Q: The target is a stress responsive alpha/beta barrel protein from Lachnospiraceae: MVKHIVLWKFQEQLDPQQRKEAGEKMREILEPLKEVIPGVISLRIETDSLDGSNRDVMLFGEYESEEALNNYAVHPAHVEAGKYVRSVTCERACFDYQVREG

The starting binder is a nanobody: QGQLVESGGGLVQPGGSLRLSCADAGDNFSRYYMAWYRQAPGKERELVARIKSDGSTEYADFVKGRFTISRDNAKSTLYLQMNSLKPEDTAMYYCAREVVSEWEGIYRTYWGQGTRVTVSA

Structure prediction before any mutation:
């Protein structure tokens, strides 16, 4: 099992209401991808960061394997969803790791 | 995850030609970018050519029309036709599978073991 963590800031020009709407739309377009893309176990968007966080929105994903994560990254449904995400976010950070069994 | 296996390297005289091949045992070959890199002793690995999933290509400036990258998606195989070889082309040549998205750039790279090309009189 492989885990995929992505963090973004919202773009600076978005006001608080636009940021709320952007987070909700990101959830609506990204979380259902687990139903479309083989090998995706779970996808979750988190938007309610605590004060002091240096990012505004997180994606947490779980995949059957490293190959499944790679297939997700290049899958047309994910690529299409990414167009919206890029239009509202910046300063992307990503961390992927293999789950340890011991 | 399938391995990348290069072949076709060898010793050739200046002005000669070689054709490198790279077999990709992985799934979804057609969705990935594929590339050739090279590394001479004591130097950093450098891009030679890339072919994208849509078939478009890019070449390093030093290639100057001498090399042609191509792919056969039905055989999951990447090729590099190398013409007009020079002593400066002597290096280990590596096949790379590149996981690329429009918003992330190159997200992850997988490497073959390499095939040696030697250009000398």
């Amino acid at each position: 099992m492989v885990k995929h963590i992505v963090l973004w800031k919202f773009q600076e020009q978005l006001d608080p209401q636009q940021r709320k709407e952007a987070g909700e739309k990101m959830r609506e377009i990204l979380e259902p991808l687990k139903e479309v893309i083989p090998g995706v176990i779970s996808l979750r968007i988190e938007t309610d960061s605590l004060d002091g966080s240096n990012r505004d929105v997180m994606l947490f994903g779980e995949y059957e394997s490293e190959e499944a994560l790679n297939n997700y990254a290049v899958h047309p449904a994910h690529v299409e969803a990414g167009k919206y995400v890029r239009s509202v976010t910046c300063e992307r950070a990503c961390f992927d790791y293999q789950v340890r069994e011991g | 995850q399938g391995q990348l296996v290069e072949s076709g390297g060898g010793l050739v005289q200046p002005g000669g030609s070689l054709r490198l091949s790279c077999a990709d045992a992985g799934d979804n070959f057609s969705r990935y970018y594929m590339a050739w890199y090279r590394q001479a002793p004591g130097k950093e690995r450098e891009l030679v050519a890339r072919i994208k999933s849509d078939g478009s290509t890019e070449y390093a400036d030093f290639v100057k029309g001498r090399f042609t990258i191509s792919r056969d998606n039905a055989k999951s195989t990447l090729y590099l036709q190398m013409n007009s070889l020079k002593p400066e082309d002597t290096a280990m040549y590596y096949c790379a599978r590149e996981v690329v998205s429009e918003w992330e750039g190159i997200y992850r790279t997988y490497w073959g073991q390499g095939t040696r090309v030697t250009v000398s009189a």

Where do they meet?

A: Mainly along the target's helical stretch from Glu66 to Arg86, with Trp8, Arg92 and Asp96 nearby, facing the binder's CDR1 and CDR3 loops. Numbering is sequential along each chain, not by an antibody scheme. All structures and outcomes here are computed predictions, plausible but unconfirmed by measurement.

Q: Binder Tyr32, in CDR1, rests against target Asn70 and Val74 and hydrogen-bonds to Asn71. What does Y32T do?

A: The variant ranks worse, so the start remains the parent sequence. Its placement is uncertain, but threonine probably cannot reach what the tyrosine ring covers.

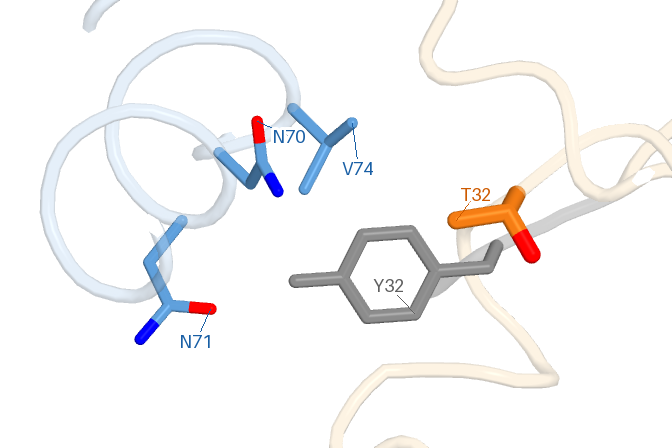
Y32T beside target Asn70, Asn71 and Val74, with the old side chain gray, the new one orange and target residues blue. Throughout, dashed lines are the polar contacts of just the one model drawn; only those that persist from model to model count as bonds in the text.

Q: In CDR3, binder Glu102 lies against target Arg86 and forms a salt bridge with it. What about E102V?

A: Predicted affinity increases, and this becomes the parent sequence. Valine keeps contact with Arg86 and adds target Val79. Nonpolar packing seems worth more here than a charge pair.

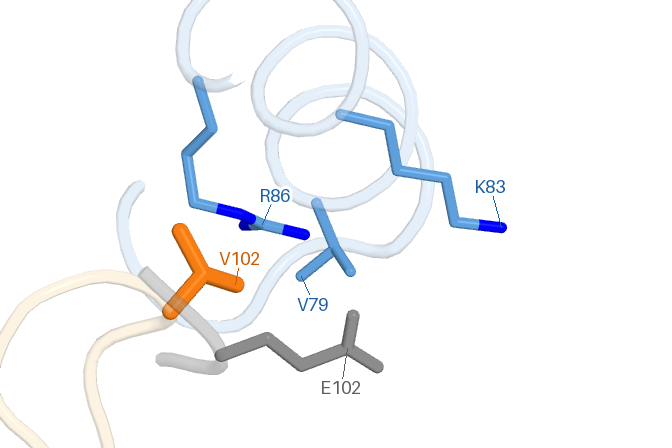
E102V with target Val79, Lys83 and Arg86.

Q: Binder Tyr110, in CDR3, packs against and hydrogen-bonds to target Glu66 and Asn70. How does Y110N fare?

A: It ranks better and is carried forward. Asparagine only grazes Asn70, so the contacts do not explain the improvement.

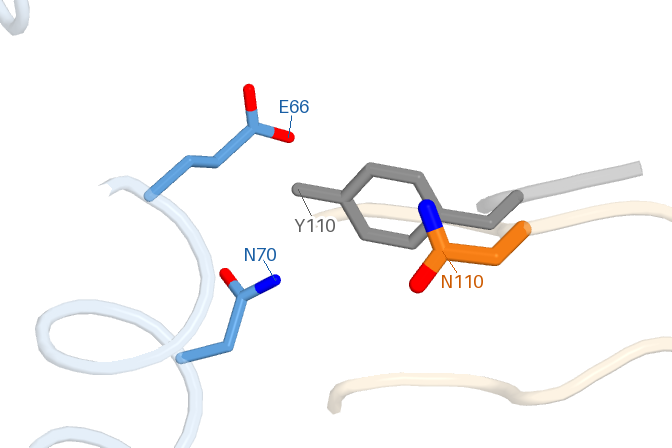
Y110N with target Glu66 and Asn70.

Q: Also in CDR3, Val99 sits against target Asn70, while Val100 brushes target Ala73 and Val74. What about V99Y+V100K?

A: That is a large predicted loss, and neither replacement is kept. No reliable pose emerges. Longer side chains may crowd the helix, though either could be responsible.

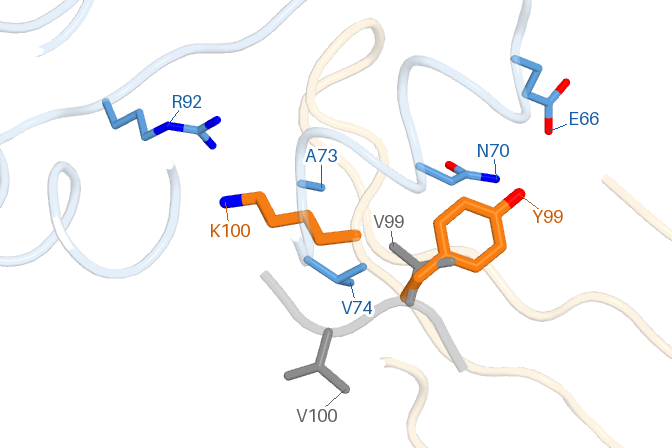
V99Y+V100K laid onto the earlier pose, with target Glu66, Asn70, Ala73, Val74 and Arg92.

Q: Binder Val102 touches target Val79 and Arg86, with a backbone hydrogen bond to the latter. What happens with V102D?

A: Predicted affinity is lower, so valine stays. Aspartate forms a salt bridge with Arg86 but loses Val79, while binder Tyr107 picks up target His4. Both acidic residues trail valine, suggesting a preference for nonpolar contact.

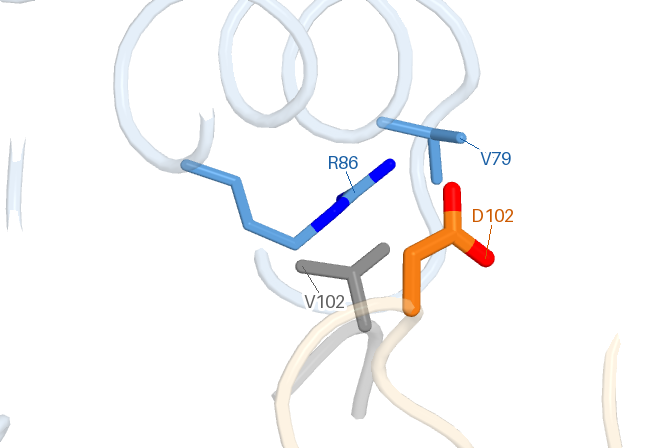
V102D with target Val79 and Arg86.

Q: Binder Arg31, in CDR1, lies on target Val74 and Pro76. And R31Y?

A: The ranking is essentially unchanged, and the parent sequence stands. Tyrosine keeps both contacts and adds target His75. Binder Arg97 pairs with target Glu67, and binder Trp103 reaches target Trp8, but binder Asp27 and Asn28 lose their hydrogen bonds to the target. These shifts may cancel.

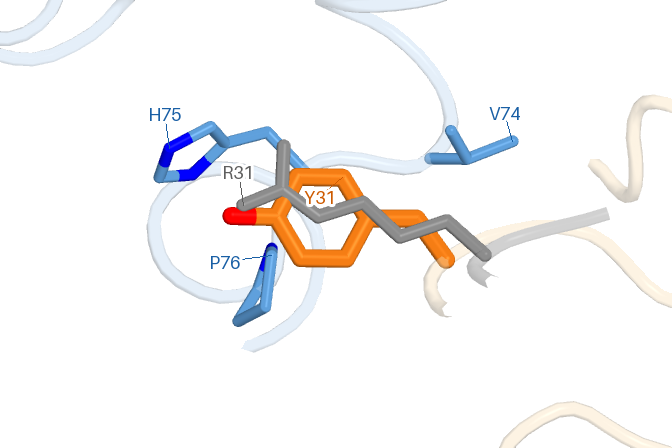
R31Y with target Val74, His75 and Pro76.

Q: Neither Met34 in CDR1 nor Ser101 in CDR3 touches the target consistently. What does M34K+S101N do?

A: It brings a predicted gain, and both join the parent sequence. Lys34 makes no lasting contact, and Asn101 just brushes target Arg92. Binder Val102 gains target Gly82, while binder Trp103 loses target His78. The loop may settle differently, but neither replacement can be credited alone.

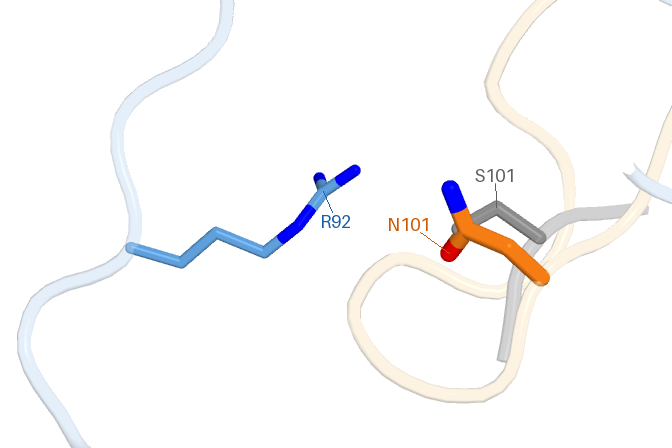
S101N with target Arg92.

Q: Binder Asn101 now skims target Arg92, and binder Val102 meets target Gly82 and Arg86. What about N101S+V102D?

A: This ranks far worse, has no dependable pose and is dropped. The result fits the earlier cost of Asp102, although restoring serine may contribute.

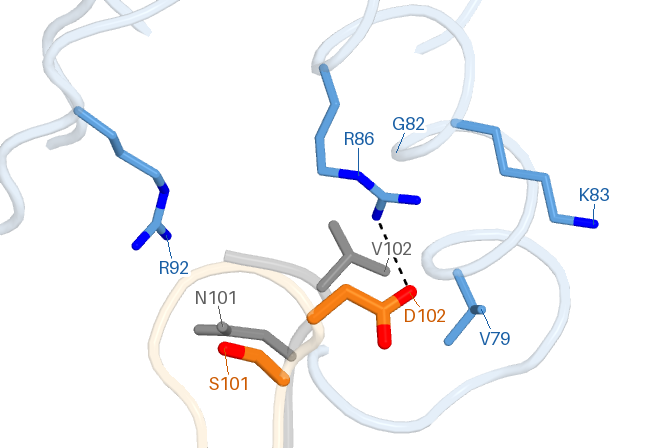
N101S+V102D with target Val79, Gly82, Lys83, Arg86 and Arg92.

Q: Binder Arg108, in CDR3, forms salt bridges with target Glu66 and Asp96 and hydrogen-bonds to Asn70, which binder Val99 also touches. How does V99A+R108Y fare?

A: Predicted affinity decreases sharply, leaving the parent sequence in place. The variant cannot be positioned with confidence. Lost charge, reduced packing or both could be the cause.

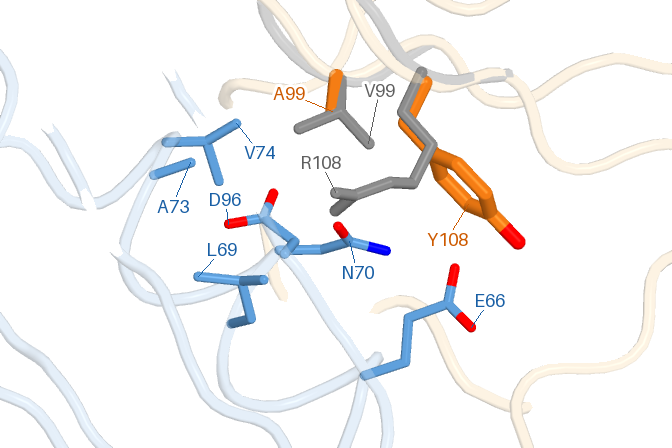
V99A+R108Y laid onto the earlier pose, with target Glu66, Leu69, Asn70, Ala73, Val74 and Asp96.

Q: In CDR1, Asp27 makes a backbone hydrogen bond to target Glu67, with their negative charges close together. Binder Arg31 still touches target Val74 and Pro76. What about D27N+R31Y?

A: Predicted affinity is higher, and both are carried forward. Asn27 lightly touches target Glu67 and Asn71, while Tyr31 covers target Val74, His75 and Pro76. Since R31Y alone was neutral, relief of charge repulsion is a plausible reason, though that comparison involved an earlier parent sequence and the two may cooperate.

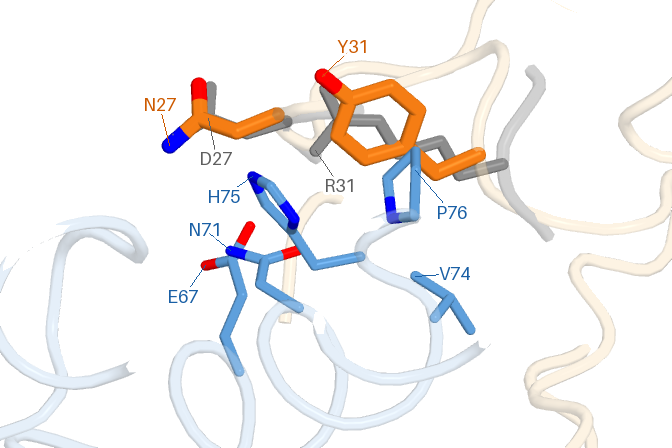
D27N+R31Y with target Glu67, Asn71, Val74, His75 and Pro76.

Q: Binder Asn28, in CDR1, grazes target Asn71. Binder Tyr32 lies across target Asn70, Asn71 and Val74, hydrogen-bonding to Asn71's side chain and backbone. What follows from N28Y+Y32K?

A: A large predicted loss, so neither is kept. No trustworthy pose appears. Removing the ring at 32 is a likely cause, but added bulk at 28 could matter too.

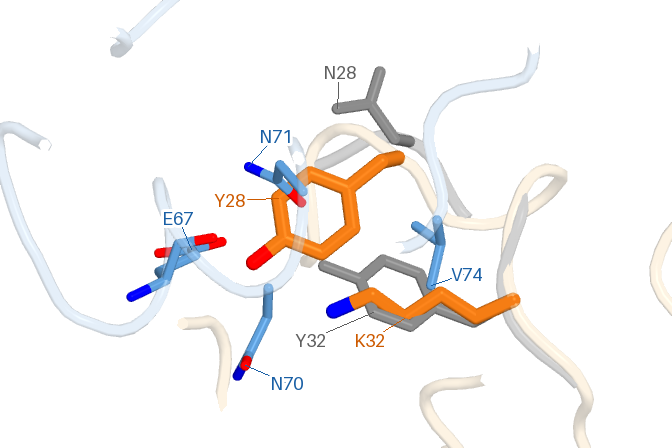
N28Y+Y32K laid onto the earlier pose, with target Glu67, Asn70, Asn71 and Val74.

Q: What about R108S, at the arginine linking target Glu66, Asn70 and Asp96?

A: It ranks worse, and arginine stays. Serine has no stable target contact, presumably being too short, and lacks a charge to pair with the acids.

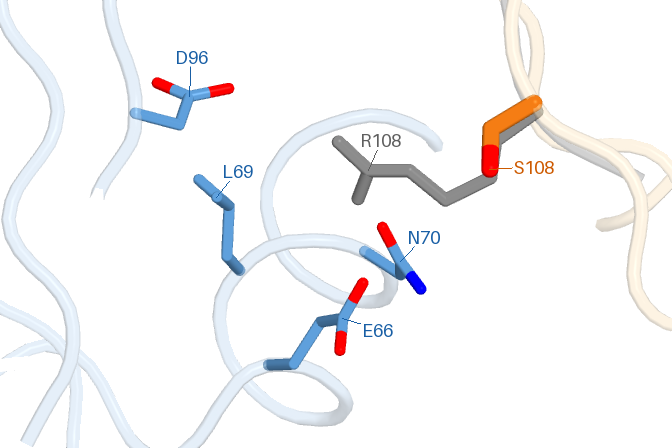
R108S with target Glu66, Leu69, Asn70 and Asp96.

Q: And Y32N, at the tyrosine contacting target Asn70, Asn71 and Val74?

A: Predicted affinity is much lower, so tyrosine remains. As with threonine, the pose is uncertain. A small polar side chain apparently cannot replace the ring's reach and packing.

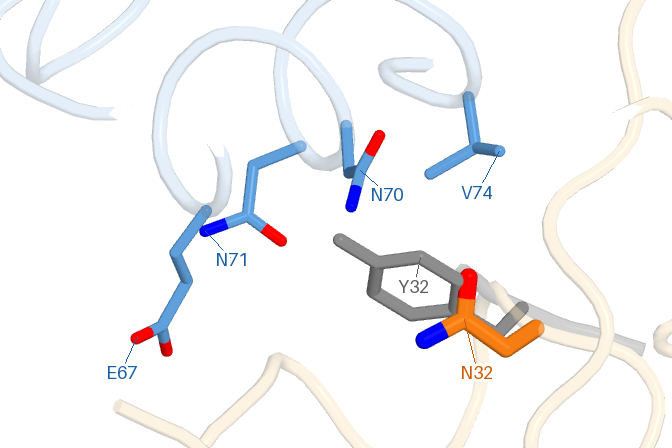
Y32N with target Glu67, Asn70, Asn71 and Val74.

Q: Binder Val99 rests on target Asn70. What does V99A do alone?

A: It ranks far worse and is set aside. No convincing pose results. Valine's two extra methyl groups probably fill space against the helix or support the loop.

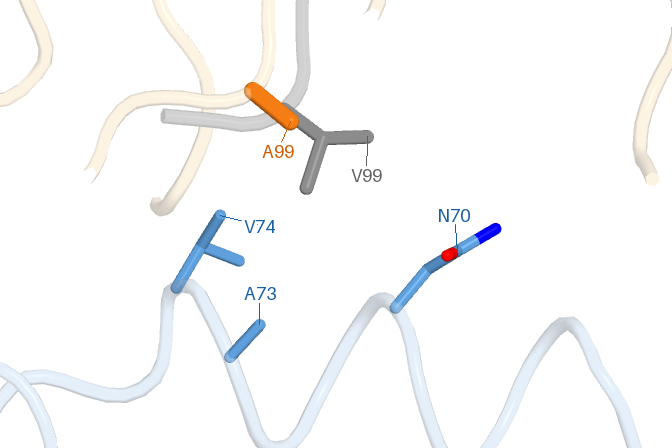
V99A with target Asn70, Ala73 and Val74.

Q: Binder Val100 skims target Ala73 and Val74, while binder Arg108 engages target Glu66, Asn70 and Asp96. What about V100P+R108K?

A: The predicted loss is large, and the parent sequence holds. Pro100 brushes only Val74, and Lys108 keeps Glu66 and Asn70 but loses Asp96. Lysine may be unable to span both acids, and proline may distort the loop, but their effects are not separated.

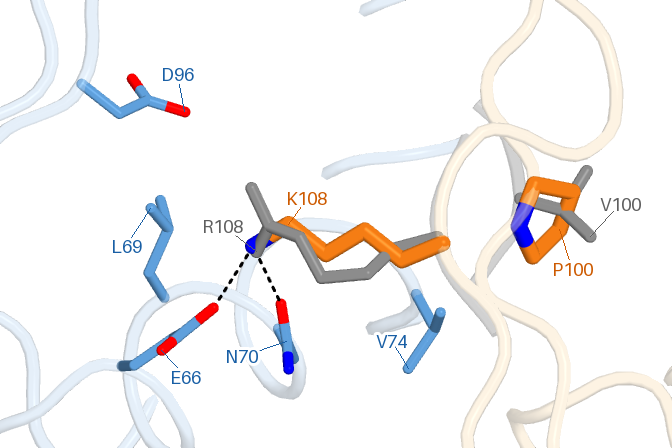
V100P+R108K with target Glu66, Leu69, Asn70, Val74 and Asp96.

Q: Binder Lys34 has no consistent target contact, and binder Asn101 grazes target Arg92. How does K34M+N101D fare?

A: Predicted affinity decreases greatly, and neither is adopted. Met34 makes no lasting contact, Asp101 brushes target Ala73 and Arg92, and binder Arg97 gains a salt bridge with target Glu67. These contacts do not account for the loss.

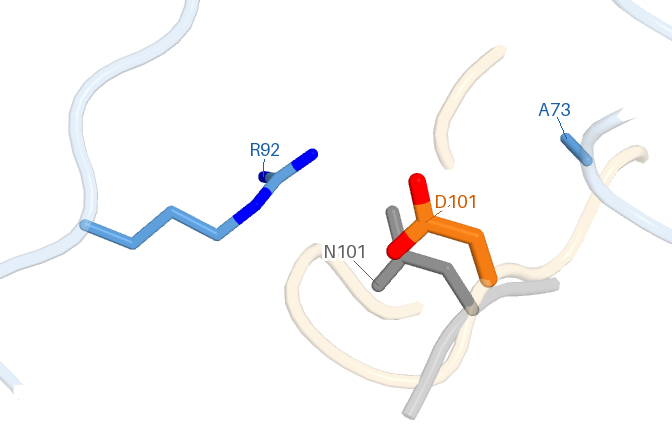
N101D with target Ala73 and Arg92.

Q: Which design ranks best overall?

A: The one carrying D27N+R31Y+M34K+S101N+E102V+Y110N, which ranks far better than the start and has a confidently predicted interface: QGQLVESGGGLVQPGGSLRLSCADAGNNFSYYYKAWYRQAPGKERELVARIKSDGSTEYADFVKGRFTISRDNAKSTLYLQMNSLKPEDTAMYYCAREVVNVWEGIYRTNWGQGTRVTVSA

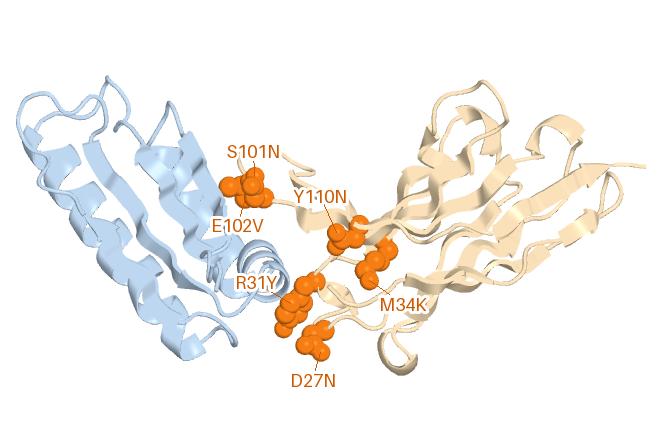
The whole final complex, with the target pale blue, the binder pale orange and side chains that differ from the start as orange spheres.

Q: What does this target want from a binder?

A: The predictions favor three binder residues around target Asn70: Tyr32 for aromatic packing and hydrogen bonds to target Asn71, Val99 for compact branched bulk, and Arg108 to bridge target Glu66 and Asp96. Near target Gly82 and Arg86, they favor nonpolar valine at binder position 102.

Binder Trp103 packs among target Trp8, Gly82, Val85, Arg86 and Arg92, and binder Glu104 pairs with that Arg92, though neither position is varied. The predictions also favor binder Asn27 together with Tyr31, Lys34 together with Asn101, and asparagine over tyrosine at 110.

They argue against small polar residues at binder position 32, alanine at 99, losing the arginine at 108, and an acid at 102, even when it forms a salt bridge.